Side-chain swaps in a minibinder against a Mycetocola UPF0102 protein

The target was the UPF0102 protein D9V34_11730 from Mycetocola: MTQRRGRYNNQRVGREGETIAAHFLRELGFTITRQNWRCQYGEVDIIARDRAGTLIFVEVKTRRSHGAGDPLEAITPLKLSRMNAVAQEWRRQHLFTGRIRLDAIGITLGIPGGPRIEHLRGVS

The starting design was a 68-residue minibinder: MKLTAARLKEILAASPQVAEVRVDPLRGGRYRVTVRLKAQPNGTIKYETDNLRAVLEDLERDDGVKLP

Here is the predicted structure of the unmutated complex.
Amino acid sequence: MTQRRGRYNNQRVGREGETIAAHFLRELGFTITRQNWRCQYGEVDIIARDRAGTLIFVEVKTRRSHGAGDPLEAITPLKLSRMNAVAQEWRRQHLFTGRIRLDAIGITLGIPGGPRIEHLRGVS
Amino acid sequence: MKLTAARLKEILAASPQVAEVRVDPLRGGRYRVTVRLKAQPNGTIKYETDNLRAVLEDLERDDGVKLP
């Protein structure tokens, strides 16, 4: 099936990146708790638990270009503030008292050898 | 007891699960630690932190990296 429509291609690239990121986390032994969770402060792409039970809120950034742009260099202080607010809202709604961490995963598609994955732990 | 960047790199490089480790200084006494595990050749794990011991503890706890 060809991907000739730009908007569908962008949505598919983002969804493909989230699928790759979730698989990568599972291979590390993480458990996926939720994907694409929304609250009044925003949305988070993946909520996972690591092997130790830390609840990890993950922003996934996916690109096809290998150029000068690093997917993880796009995380601004404003985005970090939003991620933090989303994580605290989850804590309130689920009465979670354990450790929380904010992470980012950069996915670069369309390069030889398959997707490149970069997992930045503790972005705040 | 303080863990130095050189000691962190030495410990991680000696681990059988670690394929590569790099430690780069950042501003303000922070470091970027980059680790590639043998089990995941297409992925890297990165930390930007002033607490290098927490990196070792995290990798041991979360990824099963054996430490001396």
């Amino acid at each position: 099936m060809t991907q000739r429509r730009g908007r569908y291609n962008n949505q598919r690239v983002g969804r493909e990146g989230e699928t790759i990121a979730a698989h990568f986390l599972r291979e590390l032994g993480f458990t996926i708790t939720r994907q694409n969770w929304r609250c009044q402060y925003g949305e988070v792409d993946i909520i996972a638990r690591d092997r130790a039970g830390t609840l990890i809120f993950v922003e996934v950034k996916t690109r096809r270009s290998h150029g000068a742009g690093d997917p993880l260099e796009a995380i601004t202080p404003l985005k970090l503030s939003r991620m933090n607010a989303v994580a605290q809202e989850w804590r309130r709604q689920h009465l979670f008292t354990g450790r929380i961490r904010l992470d980012a995963i950069g996915i670069t598609l369309g390069i030889p050898g398959g997707p490149r994955i970069e997992h930045l732990r503790g972005v705040s | 007891m303080k863990l130095t960047a050189a000691r962190l790199k030495e410990i991680l490089a000696a681990s059988p699960q670690v394929a590569e480790v790099r430690v780069d200084p950042l501003r303000g006494g922070r470091y970027r630690v980059t680790v590639r595990l043998k089990a995941q050749p297409n992925g890297t794990i990165k930390y930007e932190t002033d607490n290098l011991r927490a990196v070792l503890e995290d990798l041991e706890r979360d990824d099963g990296v054996k430490l001396p």

The site centred on a target strand running from Ile117 to Arg121, which paired with the binder's third strand through backbone hydrogen bonds. On one side, a target helix presented Phe24, Glu27 and Leu28 to a binder loop. On the other, the binder's second helix faced a charged patch formed by the target's Asp50, Arg101 and Arg121. All structures and binding outcomes here were computed, and none was checked by experiment. Each candidate was made from the best design so far, called the parent.

The first candidate had methionine in place of Gly43, on the pairing strand, and glutamine in place of Asp58, on the second helix. The glycine had grazed target Phe24 and Ile117, while the aspartate had formed salt bridges with target Arg101 and Arg121. After these swaps, predicted affinity held, and the parent was kept. Met43 packed against Phe24 and Ile117, but Gln58 lost both bridges, so a gain and a loss may have cancelled.

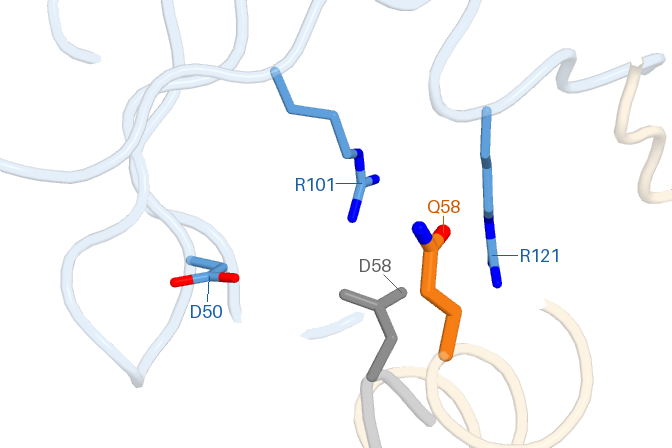
Glutamine in place of Asp58, with the old side chain gray, the new one orange, and target Asp50, Arg101 and Arg121 blue. In every panel, a dashed line is a polar contact in that particular model; a bond that most other predictions lack is treated as absent in the text.

Next came tryptophan in place of Asn42, a loop residue whose backbone hydrogen-bonded to that of target Ile117. With this swap, modelled binding was weaker than for the parent. The indole lay against target Glu27 and Ile117, but the backbone bond disappeared, as did the bond from binder Gln40 to Glu27. The added packing probably could not repay those losses.

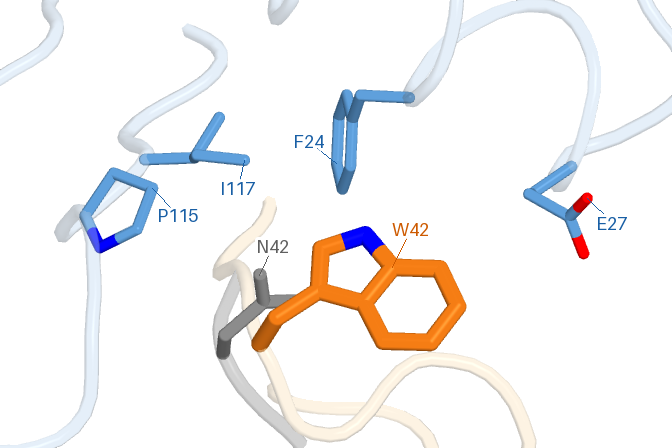
Tryptophan in place of Asn42, with target Phe24, Glu27, Pro115 and Ile117.

In the same loop, aspartate went in place of Gln40, which had rested on target Phe24 and Leu28 and hydrogen-bonded to Glu27 and the Phe24 backbone. This variant's predicted affinity was far lower than the parent's. The complex could not be modelled with confidence, leaving no contacts to interpret, though a short acid would plausibly sit badly beside a glutamate and two hydrophobic residues.

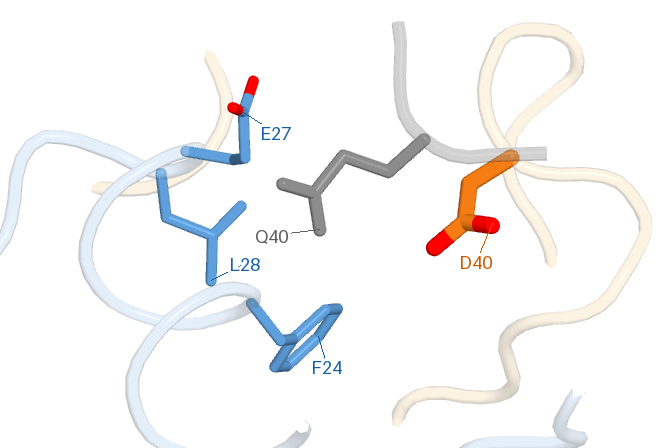
Aspartate in place of Gln40, with target Phe24, Glu27 and Leu28.

On the second helix, tyrosine was tried in place of Arg61, which had leaned on target Ala52, close to the like charge of target Arg99. As a result, computed affinity decreased. The ring only brushed target Arg51 and Ala52, suggesting that lost packing outweighed any relief from repulsion.

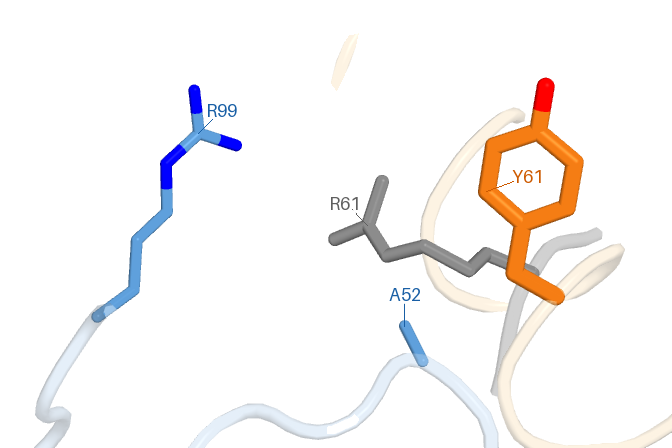
Tyrosine in place of Arg61, near target Ala52 and Arg99.

The next candidate combined histidine in place of Gln40 with alanine in place of Gly43. The glutamine had engaged target Phe24, Glu27 and Leu28, whereas the glycine had hardly reached Phe24 and Ile117. With both swaps present, predicted binding was far stronger, and this design became the parent. His40 packed against Phe24 and Leu28, Ala43 settled onto Phe24 and Ile117, and binder Asp62 gained contact with target Phe30. Better coverage of the hydrophobic surface seemed the likely reason, although neither swap could be credited separately.

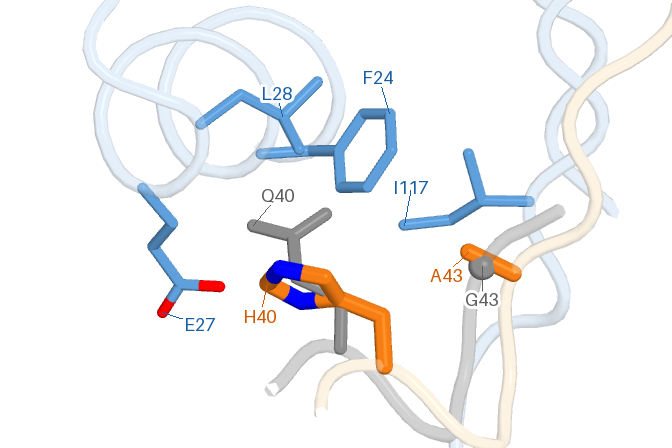
Histidine in place of Gln40 and alanine in place of Gly43, with target Phe24, Glu27, Leu28 and Ile117.

That parent then received isoleucine in place of His40 and arginine in place of Asp62. The histidine had covered target Phe24 and Leu28; the aspartate, on the second helix, had touched target Phe30 and Asp50 and bridged to Arg101. The variant's affinity appeared lower than the parent's in the prediction. Ile40 made only glancing contact, and Arg62 paired with Asp50 but approached target Arg99 and Arg101. Looser packing, new repulsion or both could have been responsible.

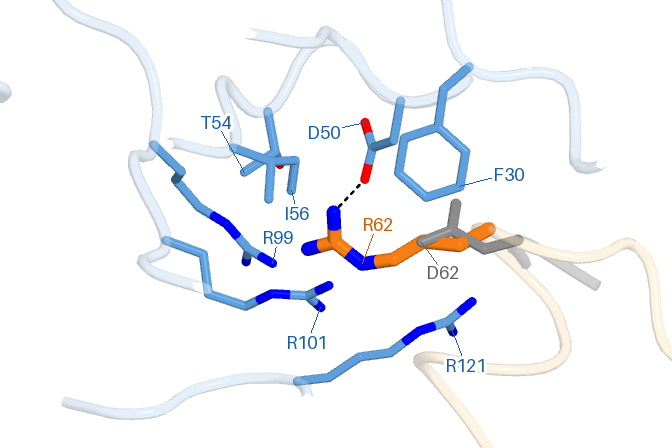
Arginine in place of Asp62, among target Phe30, Asp50, Thr54, Ile56, Arg99, Arg101 and Arg121.

Valine in place of Leu3 altered a loop residue with no persistent target contact. Following the swap, expected affinity was about unchanged, and the parent stayed. Val3 made no lasting contact either. The salt bridge from binder Asp62 to target Arg101 dropped out, hinting that it was dispensable.

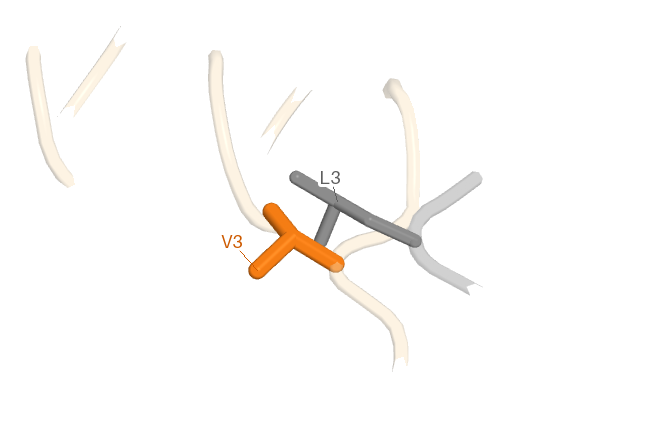
Valine in place of Leu3, with no target residue near enough to draw.

Serine was then put in place of Asp63, which had formed a salt bridge with target Arg121 from the loop after the second helix. With serine there, modelled binding was stronger, and the swap was carried forward alongside His40 and Ala43. Ser63 hydrogen-bonded to Arg121. Binder Arg61 gained a salt bridge to target Asp50 and a backbone hydrogen bond to target Arg51, and binder His40 bonded to target Glu27, although binder Asp62 lost its bridge to Arg101. Removing one of several clustered acids may have let this part of the binder settle more favorably.

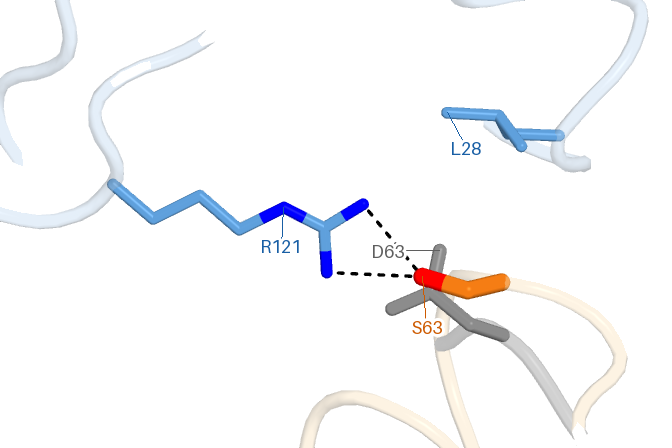
Serine in place of Asp63, with target Leu28 and Arg121.

On the pairing strand, serine went in place of Thr44, whose backbone had hydrogen-bonded to target Ile117 and His119. This variant's computed affinity seemed the same as the parent's, and it was not adopted. Both bonds survived, presumably because main-chain pairing did not need the threonine's methyl group.

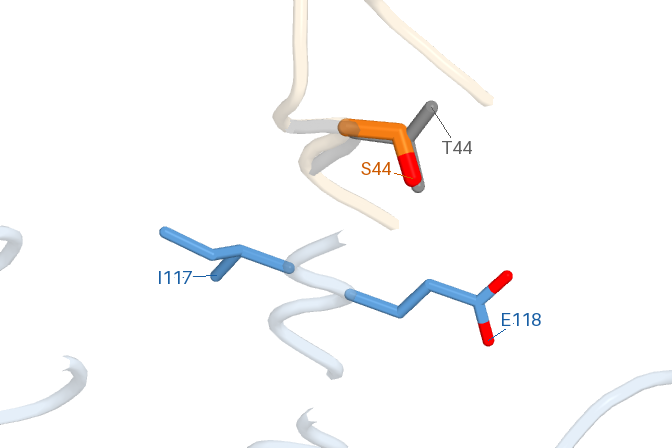
Serine in place of Thr44, beside target Ile117 and Glu118.

Another candidate carried valine in place of Ile45 and tyrosine in place of Asp58. The isoleucine had packed from the strand against target Arg121, and the aspartate had bridged to both Arg101 and Arg121. As a result of the pair, predicted affinity fell steeply. Val45 still lay against Arg121, but Tyr58 scarcely reached it and made neither bridge. Since glutamine had also lost those bridges without a net penalty, in a different pairing, charge alone was an incomplete explanation. The ring's bulk or the smaller valine may have contributed.

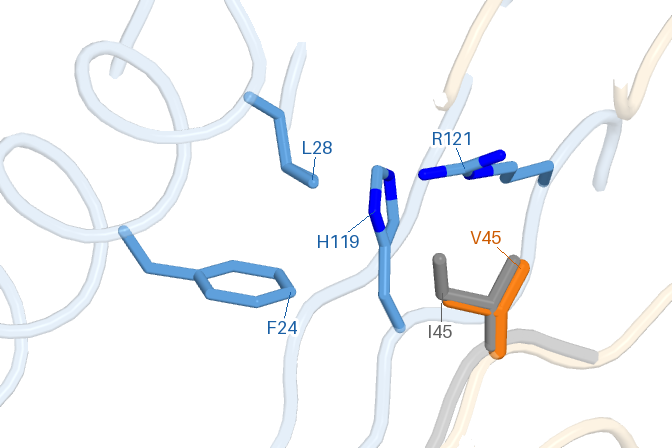
Valine in place of Ile45, with target Phe24, Leu28, His119 and Arg121.

Serine in place of Thr44 returned, now with serine in place of Thr4. The former threonine had paired with target Ile117 and His119, while the latter sat in a loop without stable target contact. With both serines present, expected binding was about the same, so the parent remained. The contacts were unchanged, consistent with neither methyl group doing much at the interface.

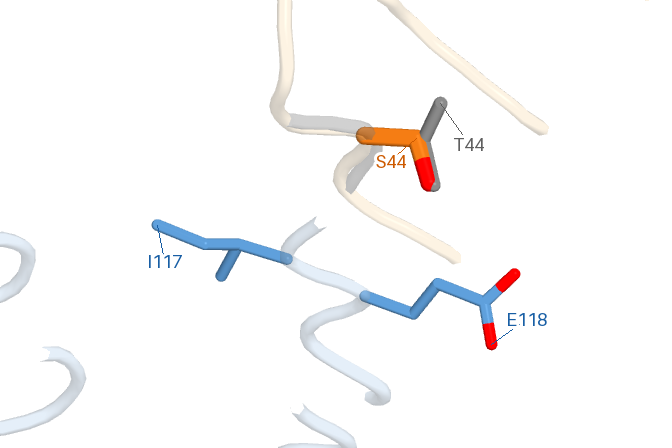
Serine in place of Thr44, shown with target Ile117 and Glu118.

Lysine was next tried in place of Arg61, which by now bridged to target Asp50, made a backbone hydrogen bond to Arg51, and rested on Arg51 and Ala52. The variant's modelled affinity roughly matched the parent's, and arginine was retained. Lys61 kept the bridge, the hydrogen bond and the Ala52 contact, though it came near target Arg101. Either long, flexible cation apparently suited the position.

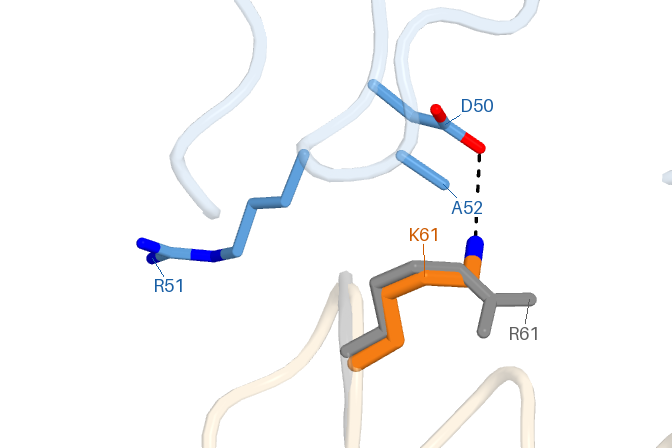
Lysine in place of Arg61, with target Asp50, Arg51 and Ala52.

Leucine in place of Ala43 enlarged a side chain that had sat against target Phe24 and Ile117. As a result, computed affinity decreased. Leu43 kept Ile117 but touched target Leu28 instead of Phe24, and binder His40 lost its bond to target Glu27. Methionine had earlier reached both Phe24 and Ile117, so the trouble may have been leucine's branched shape, or crowding of His40, more than size alone.

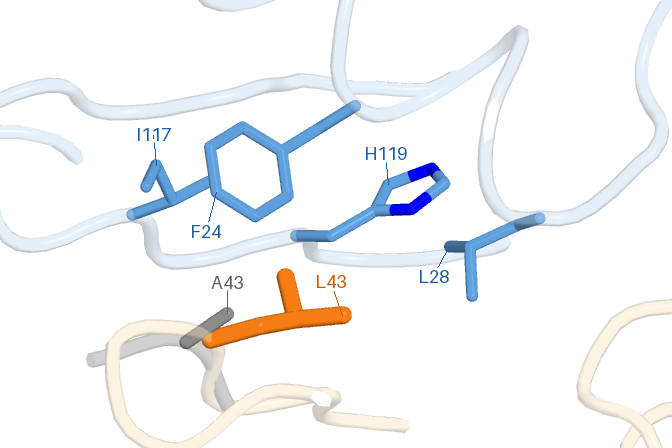
Leucine in place of Ala43, with target Phe24, Leu28, Ile117 and His119.

Isoleucine then went in place of Ser63, the loop residue hydrogen-bonded to target Arg121. With this swap, predicted binding was far weaker than for the parent. Ile63 packed against target Leu28 and Arg121 without the hydrogen bond, and binder Arg61 lost its bridge to target Asp50 and its packing against Arg51 and Ala52. The bulkier hydrophobic group probably unseated the neighboring end of the helix.

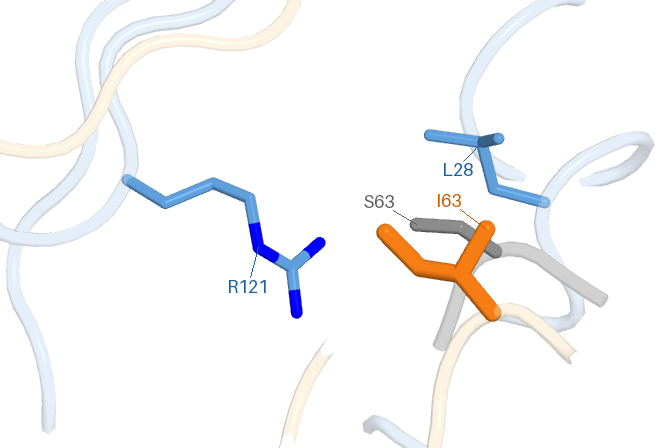
Isoleucine in place of Ser63, with target Leu28 and Arg121.

Valine in place of Leu3 came up again, this time on the Ser63 parent, where the leucine still had no regular target partner. Affinity seemed the same as the parent's in the model, and the swap was left behind. Val3 stayed out of the interface, and binder Arg61 and Asp62 each lost a contact with target Arg51, for no evident reason.

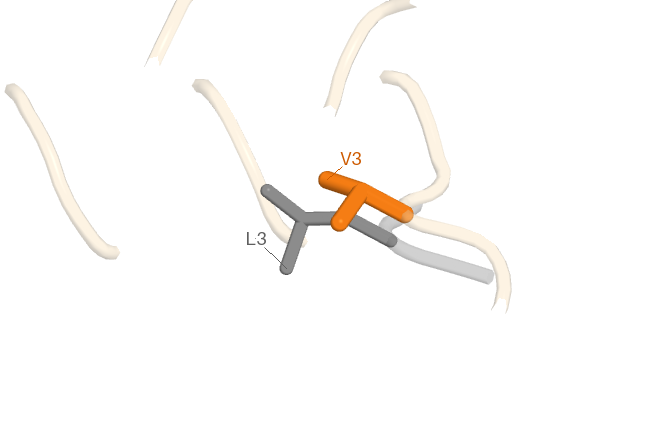
Valine in place of Leu3, with no target residue within drawing range.

Valine in place of Ile45 was then combined with arginine in place of Asp62. The isoleucine had lain against target Arg121; the aspartate had touched target Phe30 and Asp50 and made hydrogen bonds with the Arg51 backbone and, through its own backbone, with Arg121. As a result of these swaps, expected affinity decreased. Val45 kept its contact. Arg62 bridged to Asp50 and bonded to target Thr54, but sat near target Arg101, while binder Arg61 lost its bonds to Asp50 and Arg51. The adjacent arginines may have competed for one acid, although a cost from valine could not be excluded.

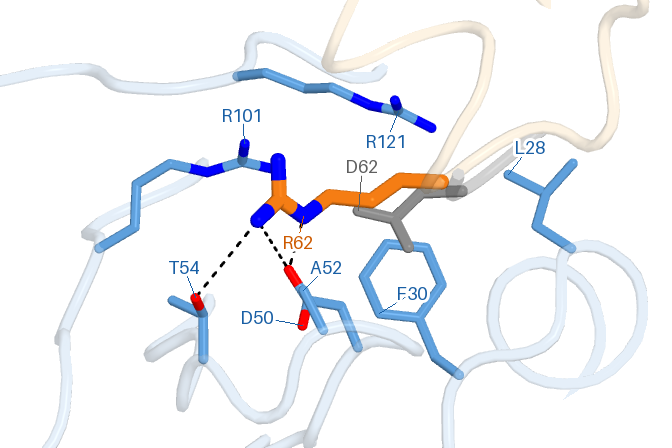
Arginine in place of Asp62, among target Leu28, Phe30, Asp50, Ala52, Thr54, Arg101 and Arg121.

Isoleucine in place of His40 was also paired with glutamate in place of Arg61. The histidine had packed against target Phe24 and hydrogen-bonded to Glu27, and the arginine had engaged target Asp50, Arg51 and Ala52. With both swaps made, modelled binding was weaker than for the parent. Ile40 covered Phe24 and Leu28 but could not bond to Glu27, and Glu61 kept only Ala52. Lost polar contacts at either position could have explained the decline.

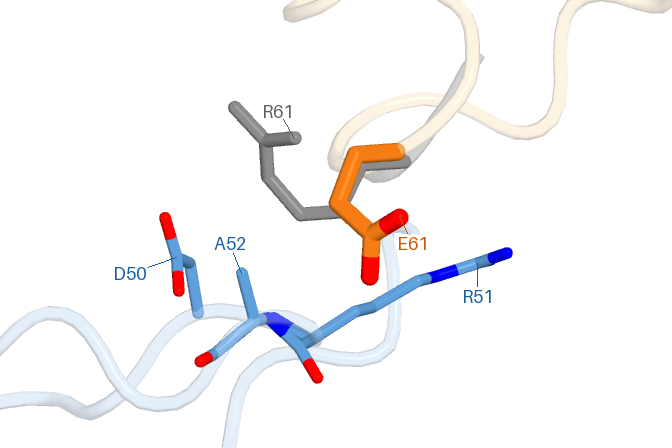
Glutamate in place of Arg61, with target Asp50, Arg51 and Ala52.

The best design overall carried histidine in place of Gln40, alanine in place of Gly43 and serine in place of Asp63. Its interface was modelled confidently, and its predicted binding was far stronger than that of the starting design.

Its sequence was: MKLTAARLKEILAASPQVAEVRVDPLRGGRYRVTVRLKAHPNATIKYETDNLRAVLEDLERDSGVKLP

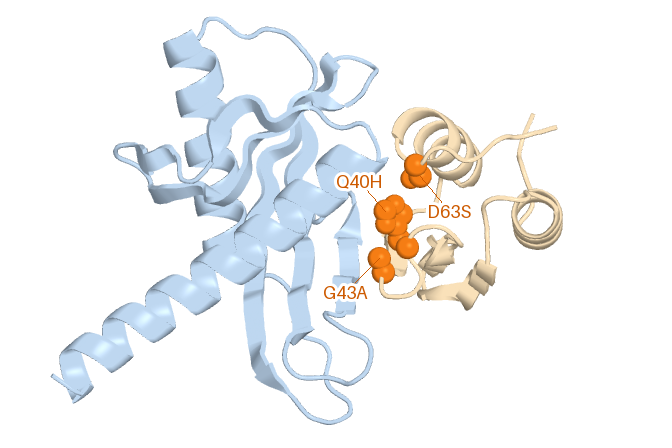
The whole final complex, with the target pale blue, the binder pale orange, and side chains that differ from the start as orange spheres.

Taken together, the predictions favored a binder that paired its backbone at positions 42, 44 and 46 with target Ile117, His119 and Arg121. Threonine and serine served equally at 44. Along that strand, binder Lys46 bridged to target Asp70 and Glu118, and binder Ile45 and Tyr47 lay against Arg121, though none of these was varied alone. Facing the target helix, the preferred combination was histidine at 40, able both to pack and to hydrogen-bond, with a compact alanine at 43 over Phe24 and Ile117.

At the charged patch, the models favored arginine or lysine at binder position 61 to reach target Asp50, and a small, neutral hydrogen-bonding residue at 63 for Arg121. Aspartates remained at 58 and 62, on the weaker evidence of paired swaps. The clearest things to avoid were aspartate at 40 and isoleucine at 63, followed by tryptophan at 42, leucine at 43 and tyrosine at 61. Isoleucine at 40, valine at 45, tyrosine at 58, glutamate at 61 and arginine at 62 appeared only in losing pairs and so stayed suspect. Across this site, extra hydrophobic bulk was generally predicted to weaken binding when it displaced existing hydrogen bonds and salt bridges.